# Antibody Fv design against a HicB-like antitoxin domain

The target is a HicB-like antitoxin of toxin-antitoxin system domain-containing protein.

Target sequence (residues cited without a chain prefix): MKLTWKRKQGLYQSGENLYLGAWIVGSVGWSPTSRSGQNYEVCCHLPGIRDHLPWSDSQDEAKRTLEKAVQHWLSKIDGEAS

Starting Fv (heavy chain HC and light chain LC, each numbered sequentially): VH: EVQLVESGGGLVQPGGSLRLSCAASGFTISNNYIHWVRQAPGKGLEWVARINPKLGYINYADSVKGRFTISADTSKNTAYLQMNSLRAEDTAVYYCARTKAYDGGRIRGYWGQGTLVTVSS VL: DIQMTQSPSSLSASVGDRVTITCRASQDIEYALAWYQQKPGKAPKLLIYSASSLASGVPSRFSGSGSGTDFTLTISSLQPEDFATYYCQQSHSDLRTFGQGTKVEIK

Predicted structure:
Amino acid sequence: MKLTWKRKQGLYQSGENLYLGAWIVGSVGWSPTSRSGQNYEVCCHLPGIRDHLPWSDSQDEAKRTLEKAVQHWLSKIDGEAS
Amino acid sequence: EVQLVESGGGLVQPGGSLRLSCAASGFTISNNYIHWVRQAPGKGLEWVARINPKLGYINYADSVKGRFTISADTSKNTAYLQMNSLRAEDTAVYYCARTKAYDGGRIRGYWGQGTLVTVSS
Amino acid sequence: DIQMTQSPSSLSASVGDRVTITCRASQDIEYALAWYQQKPGKAPKLLIYSASSLASGVPSRFSGSGSGTDFTLTISSLQPEDFATYYCQQSHSDLRTFGQGTKVEIK
Repeated sequence: MKLTWKRKQGLYQSGENLYLGAWIVGSVGWSPTSRSGQNYEVCCHLPGIRDHLPWSDSQDEAKRTLEKAVQHWLSKIDGEAS
Repeated sequence: EVQLVESGGGLVQPGGSLRLSCAASGFTISNNYIHWVRQAPGKGLEWVARINPKLGYINYADSVKGRFTISADTSKNTAYLQMNSLRAEDTAVYYCARTKAYDGGRIRGYWGQGTLVTVSS
Repeated sequence: DIQMTQSPSSLSASVGDRVTITCRASQDIEYALAWYQQKPGKAPKLLIYSASSLASGVPSRFSGSGSGTDFTLTISSLQPEDFATYYCQQSHSDLRTFGQGTKVEIK
């Protein structure tokens, strides 16, 4: 399955969406409400993954965090994940 | 008191190697990004590399990628910059820094005094 | 790489003047912009983070504004100790980049 990133659209939208095919599976973006000085929020929509993942200090780092979580989830489906 | 102290600078010939050290005190480097930033004589600041030892994240500027290696020894609370295949354009003062530290609920920057690297024949 | 372009490259001003320095990013960096002050022979000092937030211990005459690609550092009333070079830096990308610097000279 190919993961692709696309910029969020809309007047009040910032950051990027992660697509698995045609489906948005998560997003990253800058948040004014920091967590321990980390401003880049990471959100995943896939079932069985926690709602929040560690926040990051760059958008690139946030994107890697989300991709890793999604790839891990996909590996569990292929291997009959427990 | 938070402190960063660079060492290991000096004169080296082109193609040579040097290893810089960044000794940290007043905080542990394991949960922190440590950056190297350099400044050529009379020039502006250039970011070189960063490491977060706990997360295992390392990034390099394109100008040094493949030649420089950043590392950390958490038991010595020290970060390193191994510089190989040095060129004249690598001549600079090298700073180590916590450029955006979350410290006591506030954001601060901590920088060392810098160490001079001169690459000359 | 995200290129950061500062303007002007240098300026001269008198004590008490309002000084404005701009920084333009080659792509949208949201609010991930810091401002540094550097005096000759010294390490840089963090002034502003997240585009507009004042770092600890920085005088209130310094302020930052902007988002996206266009950012401004303002010194509301220039003091003799503000003679320095100022740099912007983006942290949106893992590959940090600095602007080329703006030298502020006191008349």

All structures and changes in binding are computed predictions, unconfirmed by measurement.

## Step 1: LC S91R

LC Ser91, in CDR-L3, only grazes target Tyr40, Asp57 and Ser58.

Predicted affinity is higher, and the variant becomes the parent sequence. The arginine also only grazes these residues, but HC Lys100 gains a salt bridge to Asp57 and LC Arg96 a hydrogen bond to its backbone. The benefit may be indirect, from added positive charge near Asp57 or a repositioned loop.

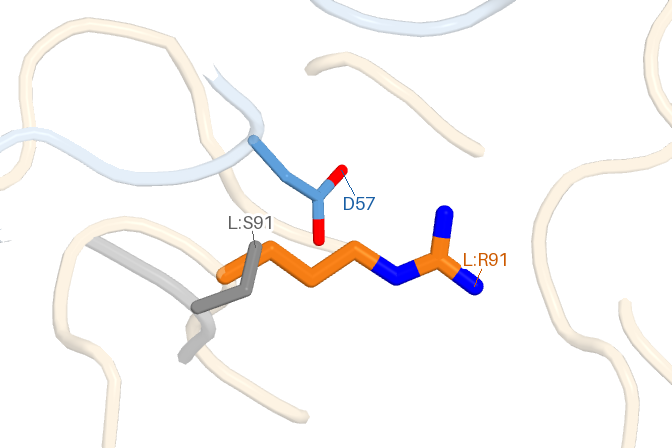
LC S91R beside target Asp57, with the old side chain gray, the new one orange and target residues blue. The close-ups each come from a single predicted structure, whose polar contacts are dashed; the text counts only contacts that most of the models share.

## Step 2: HC T99K + LC H92F + LC S93H

HC Thr99, in CDR-H3, has no persistent target contact. In CDR-L3, LC His92 hydrogen-bonds to Tyr40 and the Gln59 backbone and packs against both residues, while LC Ser93 hydrogen-bonds to Asp60.

The variant underperforms badly in silico and is dropped. It cannot be placed reliably on the target, so there are no contacts to show which mutation is responsible.

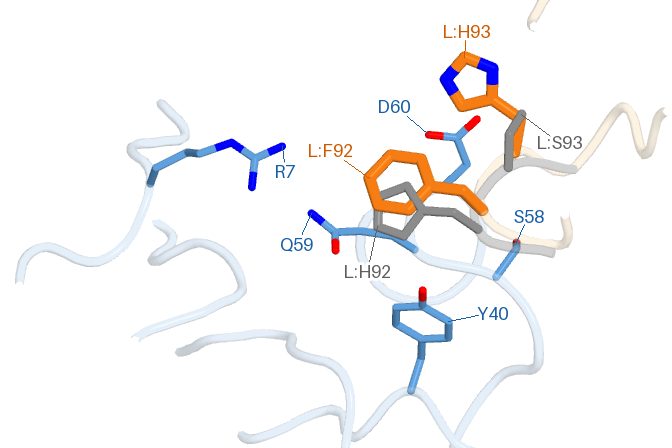
LC H92F + LC S93H with target Arg7, Tyr40, Ser58, Gln59 and Asp60.

## Step 3: HC Y33F + LC I29L + LC Y31L

HC Tyr33, in CDR-H1, rests against Asp57 and hydrogen-bonds to Glu61. In CDR-L1, LC Ile29 brushes Tyr40 and LC Tyr31 lies against Trp30.

The modelled interface deteriorates sharply, and the parent sequence stays. No dependable binding geometry emerges, and the three mutations cannot be separated.

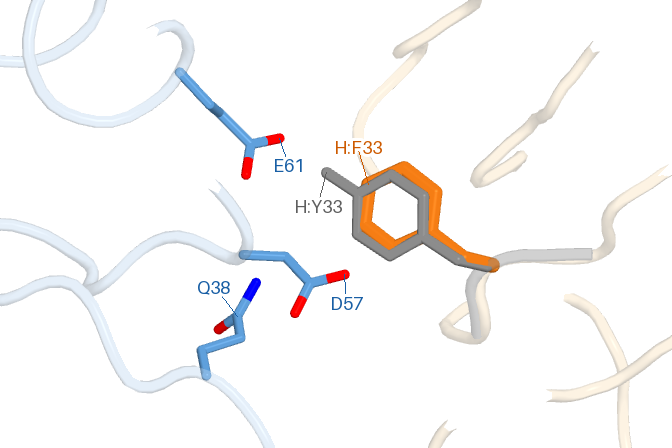
HC Y33F with target Gln38, Asp57 and Glu61.

## Step 4: HC Y102F + LC E30D + LC S93Y

HC Tyr102, in CDR-H3, hydrogen-bonds to Ser34 and the Gly37 backbone while covering Ser36 and Gly37. LC Glu30 bonds to Ser14 and touches Trp30, and LC Ser93 bonds to Asp60.

The combination is expected to reduce affinity and is not kept. All three new residues make packing contacts, but those hydrogen bonds disappear. Phenylalanine lacks a hydroxyl, aspartate has less reach, and tyrosine holds its hydroxyl much farther out than serine. Together these losses plausibly explain the decline.

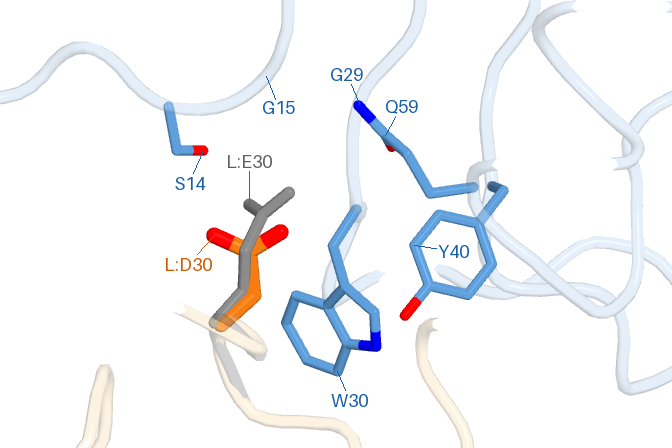
LC E30D with target Ser14, Gly15, Gly29, Trp30, Tyr40 and Gln59.

## Step 5: LC S50Y + LC S93H + LC D94S

LC Ser50, in CDR-L2, touches Trp30, and LC Ser93 hydrogen-bonds to Asp60. LC Asp94 bonds to Ser58 and, through its backbone, to Asp60. It forms a salt bridge with Arg64 but sits close to the negative charges of Asp60 and Glu61.

This variant outperforms the parent sequence in silico and replaces it. LC Tyr50 lies against Trp30, LC His93 both bonds to and packs against Asp60, and LC Ser94 bonds to Asp60 through backbone and side chain. HC His35 also gains a bond to Asp57. Relief of acid-to-acid repulsion and broader packing probably outweigh the lost salt bridge, though no mutation is isolated.

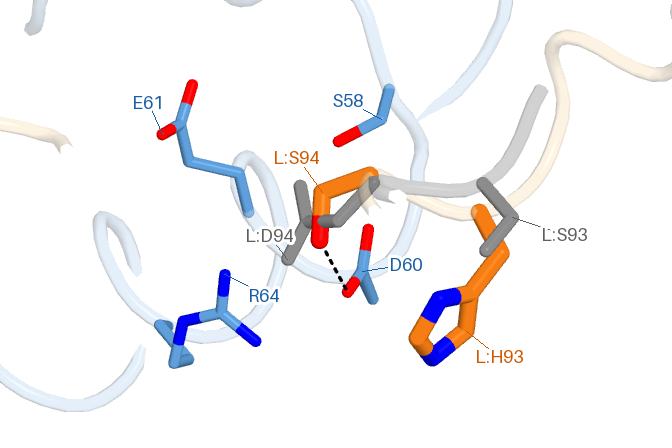
LC D94S + LC S93H with target Ser58, Asp60, Glu61 and Arg64.

## Step 6: HC R50Y + HC Y57R + HC N59E

All three positions lie in CDR-H2. HC Arg50 forms salt bridges with Asp57 and Glu61, near the like-charged Arg64. HC Tyr57 packs against Glu61 and bonds to Thr65, and HC Asn59 skims Arg64.

Predicted affinity is essentially unchanged, so the parent sequence is retained. HC Tyr50 hydrogen-bonds to Glu61. HC Arg57 pairs with Glu61 and bonds to Ser56, Thr65 and the Trp55 backbone, while HC Glu59 pairs with Arg64. The new charge pairs seem to offset those surrendered.

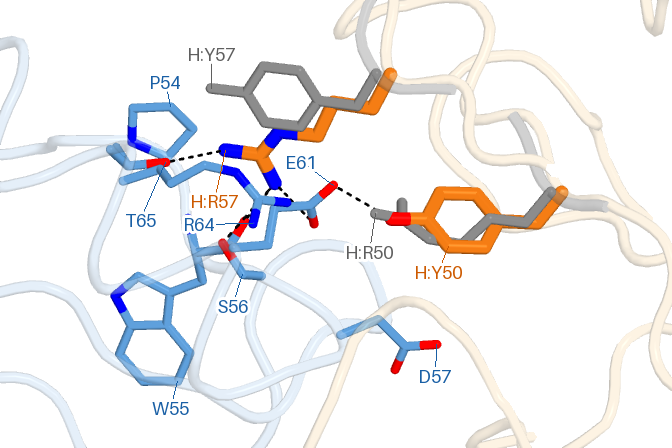
HC Y57R + HC R50Y with target Pro54, Trp55, Ser56, Asp57, Glu61, Arg64 and Thr65.

## Step 7: LC A32I

LC Ala32, in CDR-L1, makes only marginal contact with Tyr40.

The mutant is inferior by the score and is discarded. Isoleucine reaches Trp30, and LC Tyr31 gains contact there too, but HC Tyr33 loses its packing against Gln38, Ser56 and Glu61. The branched side chain may shift the whole Fv, helping one chain at the other's expense.

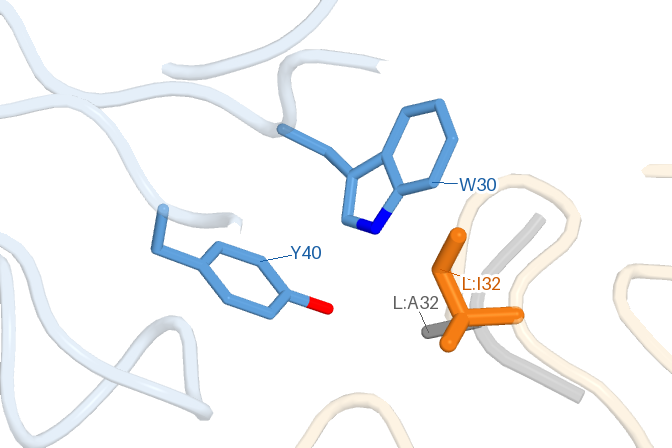
LC A32I with target Trp30 and Tyr40.

## Step 8: HC R50A + LC Y50F

HC Arg50 bridges Asp57 and Glu61, and LC Tyr50 rests on Trp30.

Predicted affinity is lower, leaving the parent sequence in place. Phenylalanine still meets Trp30, but alanine holds no lasting contact, and HC His35 and LC Arg96 lose hydrogen bonds to Asp57. Removing a positive charge from this acidic patch without compensation is a likely cost, although the LC mutation may contribute.

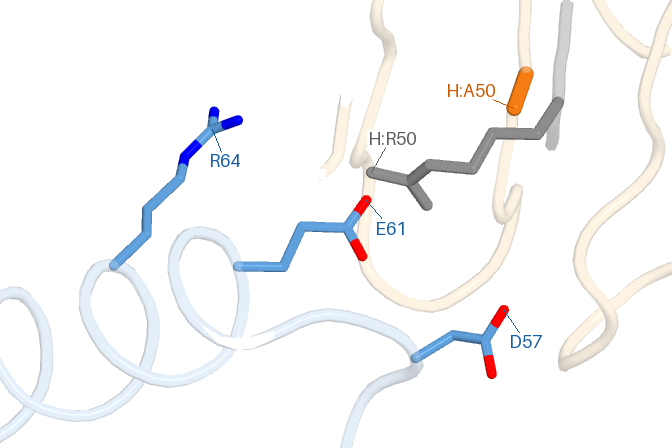
HC R50A with target Asp57, Glu61 and Arg64.

## Step 9: HC Y33I + LC H92F

HC Tyr33 packs against Gln38, Ser56, Asp57 and Glu61, and hydrogen-bonds to Glu61. LC His92 lies against Gln59, joined by a backbone-to-backbone hydrogen bond.

The modelled interface improves, and both mutations enter the parent sequence. HC Ile33 keeps the packing except at Glu61, where HC Asn52 now packs and hydrogen-bonds. LC Phe92 preserves both Gln59 contacts. The smaller isoleucine may let CDR-H2 settle against the target helix, but the gain belongs to the pair.

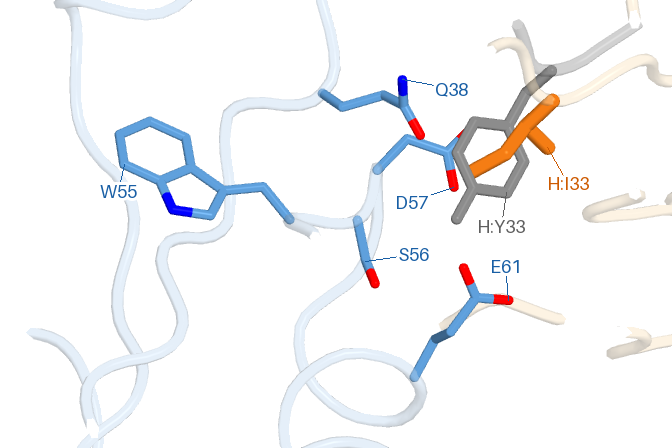
HC Y33I with target Gln38, Trp55, Ser56, Asp57 and Glu61.

## Step 10: HC R50H + HC L55I + LC S94D

HC Arg50 pairs with Asp57 and Glu61, HC Leu55 sits against Pro54, and LC Ser94 hydrogen-bonds to Asp60.

The set is expected to reduce affinity greatly and is rejected. The model finds no trustworthy arrangement of the complex. Histidine is shorter than arginine and mostly neutral, and aspartate returns a negative charge beside Asp60, so a poorer charge match is one possible cause.

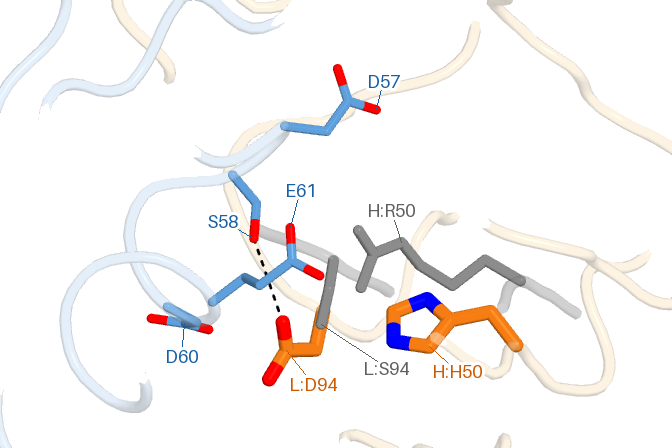
LC S94D + HC R50H with target Asp57, Ser58, Asp60 and Glu61.

## Step 11: LC Y50F

LC Tyr50 packs against Trp30.

The mutant underperforms in silico, so tyrosine stays. Phenylalanine keeps the packing, while HC Lys100 loses its backbone bond to Gly37. The hydroxyl appears to matter, though the local contacts do not show why. This mutation may therefore account for some of the decline in step 8.

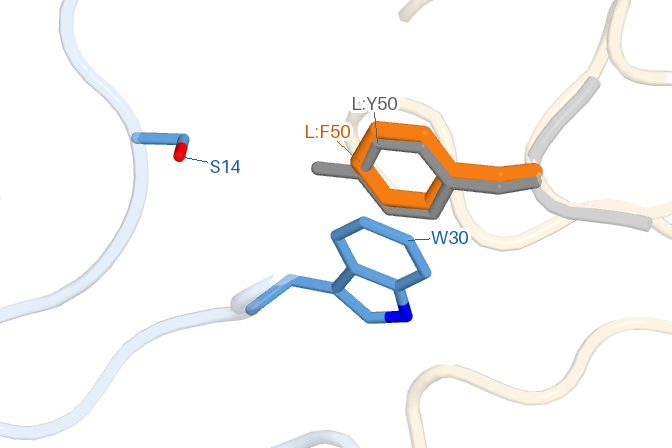
LC Y50F with target Ser14 and Trp30.

## Step 12: HC R98H + LC R91S + LC S94R

HC Arg98, in CDR-H3, brushes Ser36, and LC Arg91 lightly contacts Tyr40, Asp57 and Ser58. LC Ser94 bonds to Asp60.

Predicted affinity is much lower, and the parent sequence stands. HC His98 and LC Ser91 remain peripheral. LC Arg94 gains a salt bridge to Asp60, yet CDR-H3 loses its backbone bonds to Arg35 and Gly37. Undoing step 1 probably contributes, and the long arginine may also disturb the fit.

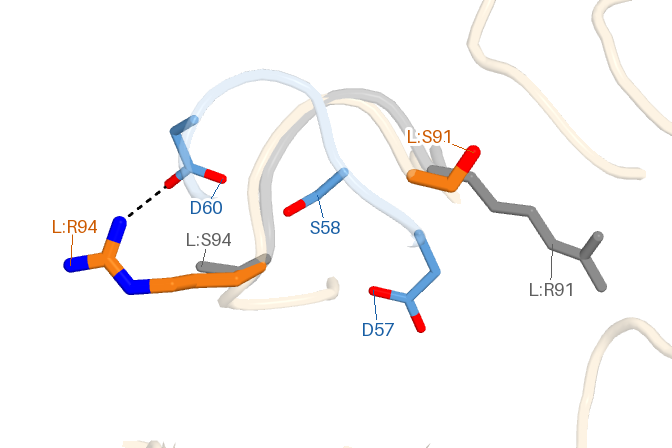
LC S94R + LC R91S with target Asp57, Ser58 and Asp60.

## Step 13: HC K100Y + LC Y50E + LC S94R

HC Lys100 hydrogen-bonds to Asn39 and, backbone to backbone, to Gly37. LC Tyr50 covers Trp30, and LC Ser94 bonds to Asp60.

The variant is far inferior by the score and is set aside. HC Tyr100 only grazes Gly37, while LC Glu50 touches Trp30 and bonds to Tyr40. LC Arg94 again pairs with Asp60, but also approaches the positive Arg64. Weaker CDR-H3 anchoring, the lost aromatic ring and this repulsion could all contribute.

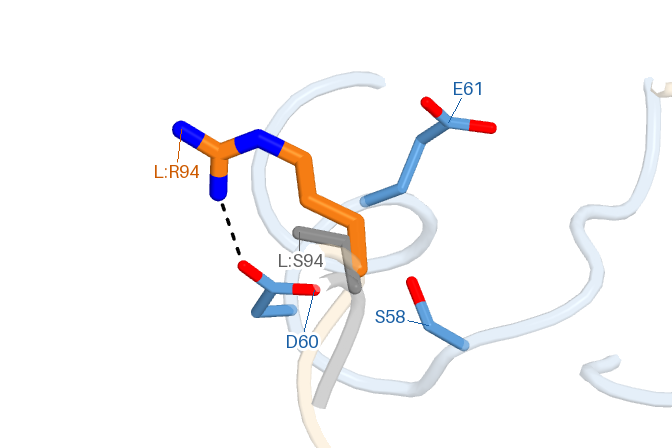
LC S94R with target Ser58, Asp60 and Glu61.

## Step 14: HC N31H + LC S94K

HC Asn31, in CDR-H1, bonds to Gln38 through its backbone, and LC Ser94 bonds to Asp60.

The modelled interface deteriorates severely, and neither mutation is kept. The binding geometry is too uncertain to read contacts from. A long positive residue at LC position 94 again accompanies a large decline, suggesting a poor fit, but it is never tested alone.

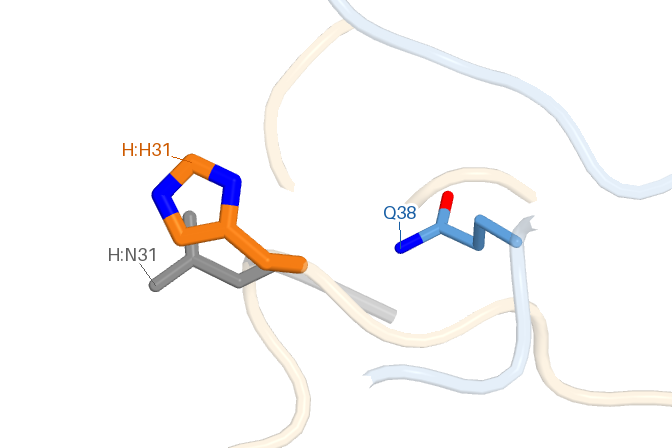
HC N31H near target Gln38, with the variant overlaid on the parent pose.

## Step 15: LC H93D

LC His93 hydrogen-bonds to Asp60 and packs against it.

This mutation is expected to reduce affinity sharply and is not adopted. Aspartate makes only glancing contact with Ser58 and Asp60, and the CDR-H3 backbone bonds to Arg35 and Gly37 vanish. Replacing a hydrogen-bond donor with a carboxylate likely repels Asp60 and loosens the wider interface.

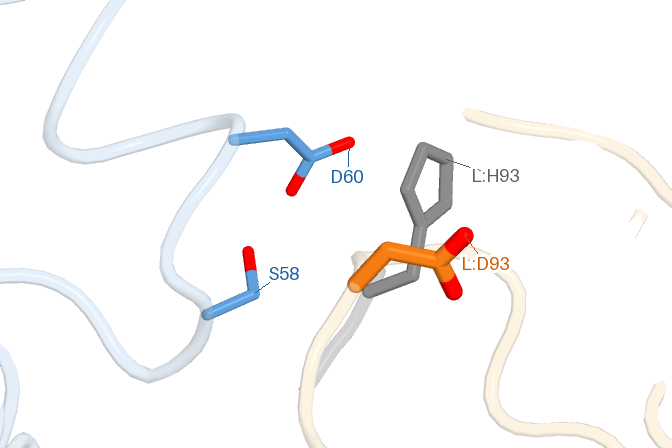
LC H93D with target Ser58 and Asp60.

## Step 16: HC N52D

HC Asn52, in CDR-H2, packs against Glu61 and hydrogen-bonds to it.

Predicted affinity is far lower, so the parent sequence is unchanged. No reliable complex is modelled. Aspartate is nearly the same size as asparagine, which points to chemistry: it probably trades the amide's hydrogen bond for repulsion from Glu61.

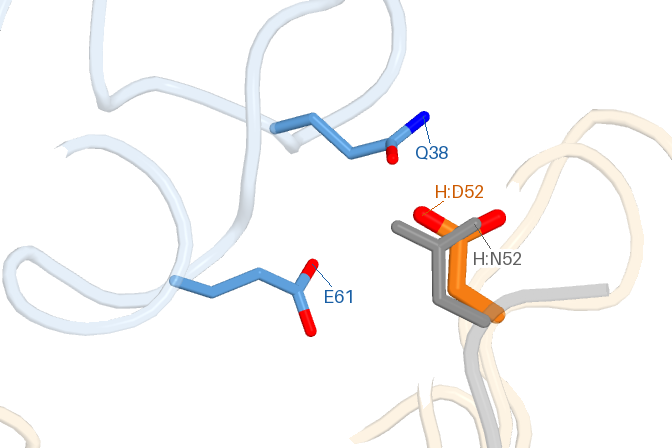
HC N52D near target Gln38 and Glu61, with the variant overlaid on the parent pose.

## Final design and what the target favors

The best design comes from step 9 and carries HC Y33I + LC S50Y + LC S91R + LC H92F + LC S93H + LC D94S. It greatly outperforms the starting Fv in silico, with a confidently modelled interface.

Final sequence: VH: EVQLVESGGGLVQPGGSLRLSCAASGFTISNNIIHWVRQAPGKGLEWVARINPKLGYINYADSVKGRFTISADTSKNTAYLQMNSLRAEDTAVYYCARTKAYDGGRIRGYWGQGTLVTVSS VL: DIQMTQSPSSLSASVGDRVTITCRASQDIEYALAWYQQKPGKAPKLLIYYASSLASGVPSRFSGSGSGTDFTLTISSLQPEDFATYYCQQRFHSLRTFGQGTKVEIK

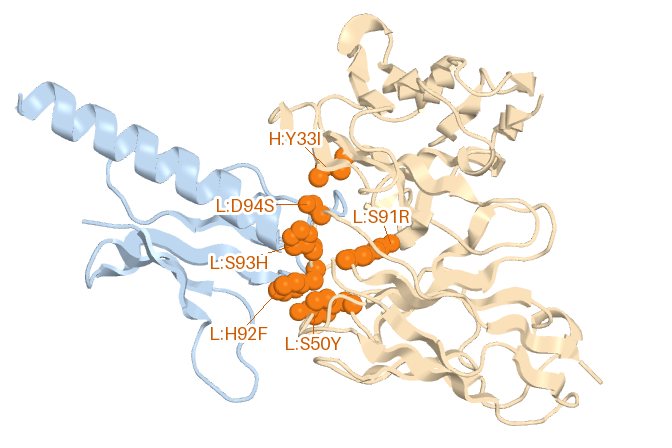
The final complex, with the target pale blue, the binder pale orange and side chains that differ from the start as orange spheres.

The predictions favor positive charges and hydrogen-bond donors facing the target's acidic Asp57, Asp60 and Glu61. HC Arg50 and LC Arg96 supply salt bridges, with LC Arg91 apparently helping indirectly. HC His35, Thr99 and Asn52, together with LC His93 and Ser94, supply hydrogen bonds.

Around this patch, the model favors hydrophobic and aromatic packing: HC Ile33 against Gln38, Ser56 and Asp57, HC Tyr57 along the helix, LC Phe92 against Gln59, and tyrosine rather than phenylalanine at LC position 50 against Trp30. At the edges, HC Lys100 and Tyr102 hold the Arg35–Gly37 loop through backbone bonds, while LC Asp28 and Glu30 pair with Arg7.

The clearest things to avoid are acids at HC position 52 and LC position 93, each predicted to be very costly alone. The predictions also disfavor isoleucine's bulk at LC position 32 and, less certainly, uncompensated loss of HC Arg50 or a charge of either sign at LC position 94, where a small polar side chain appears to fit best.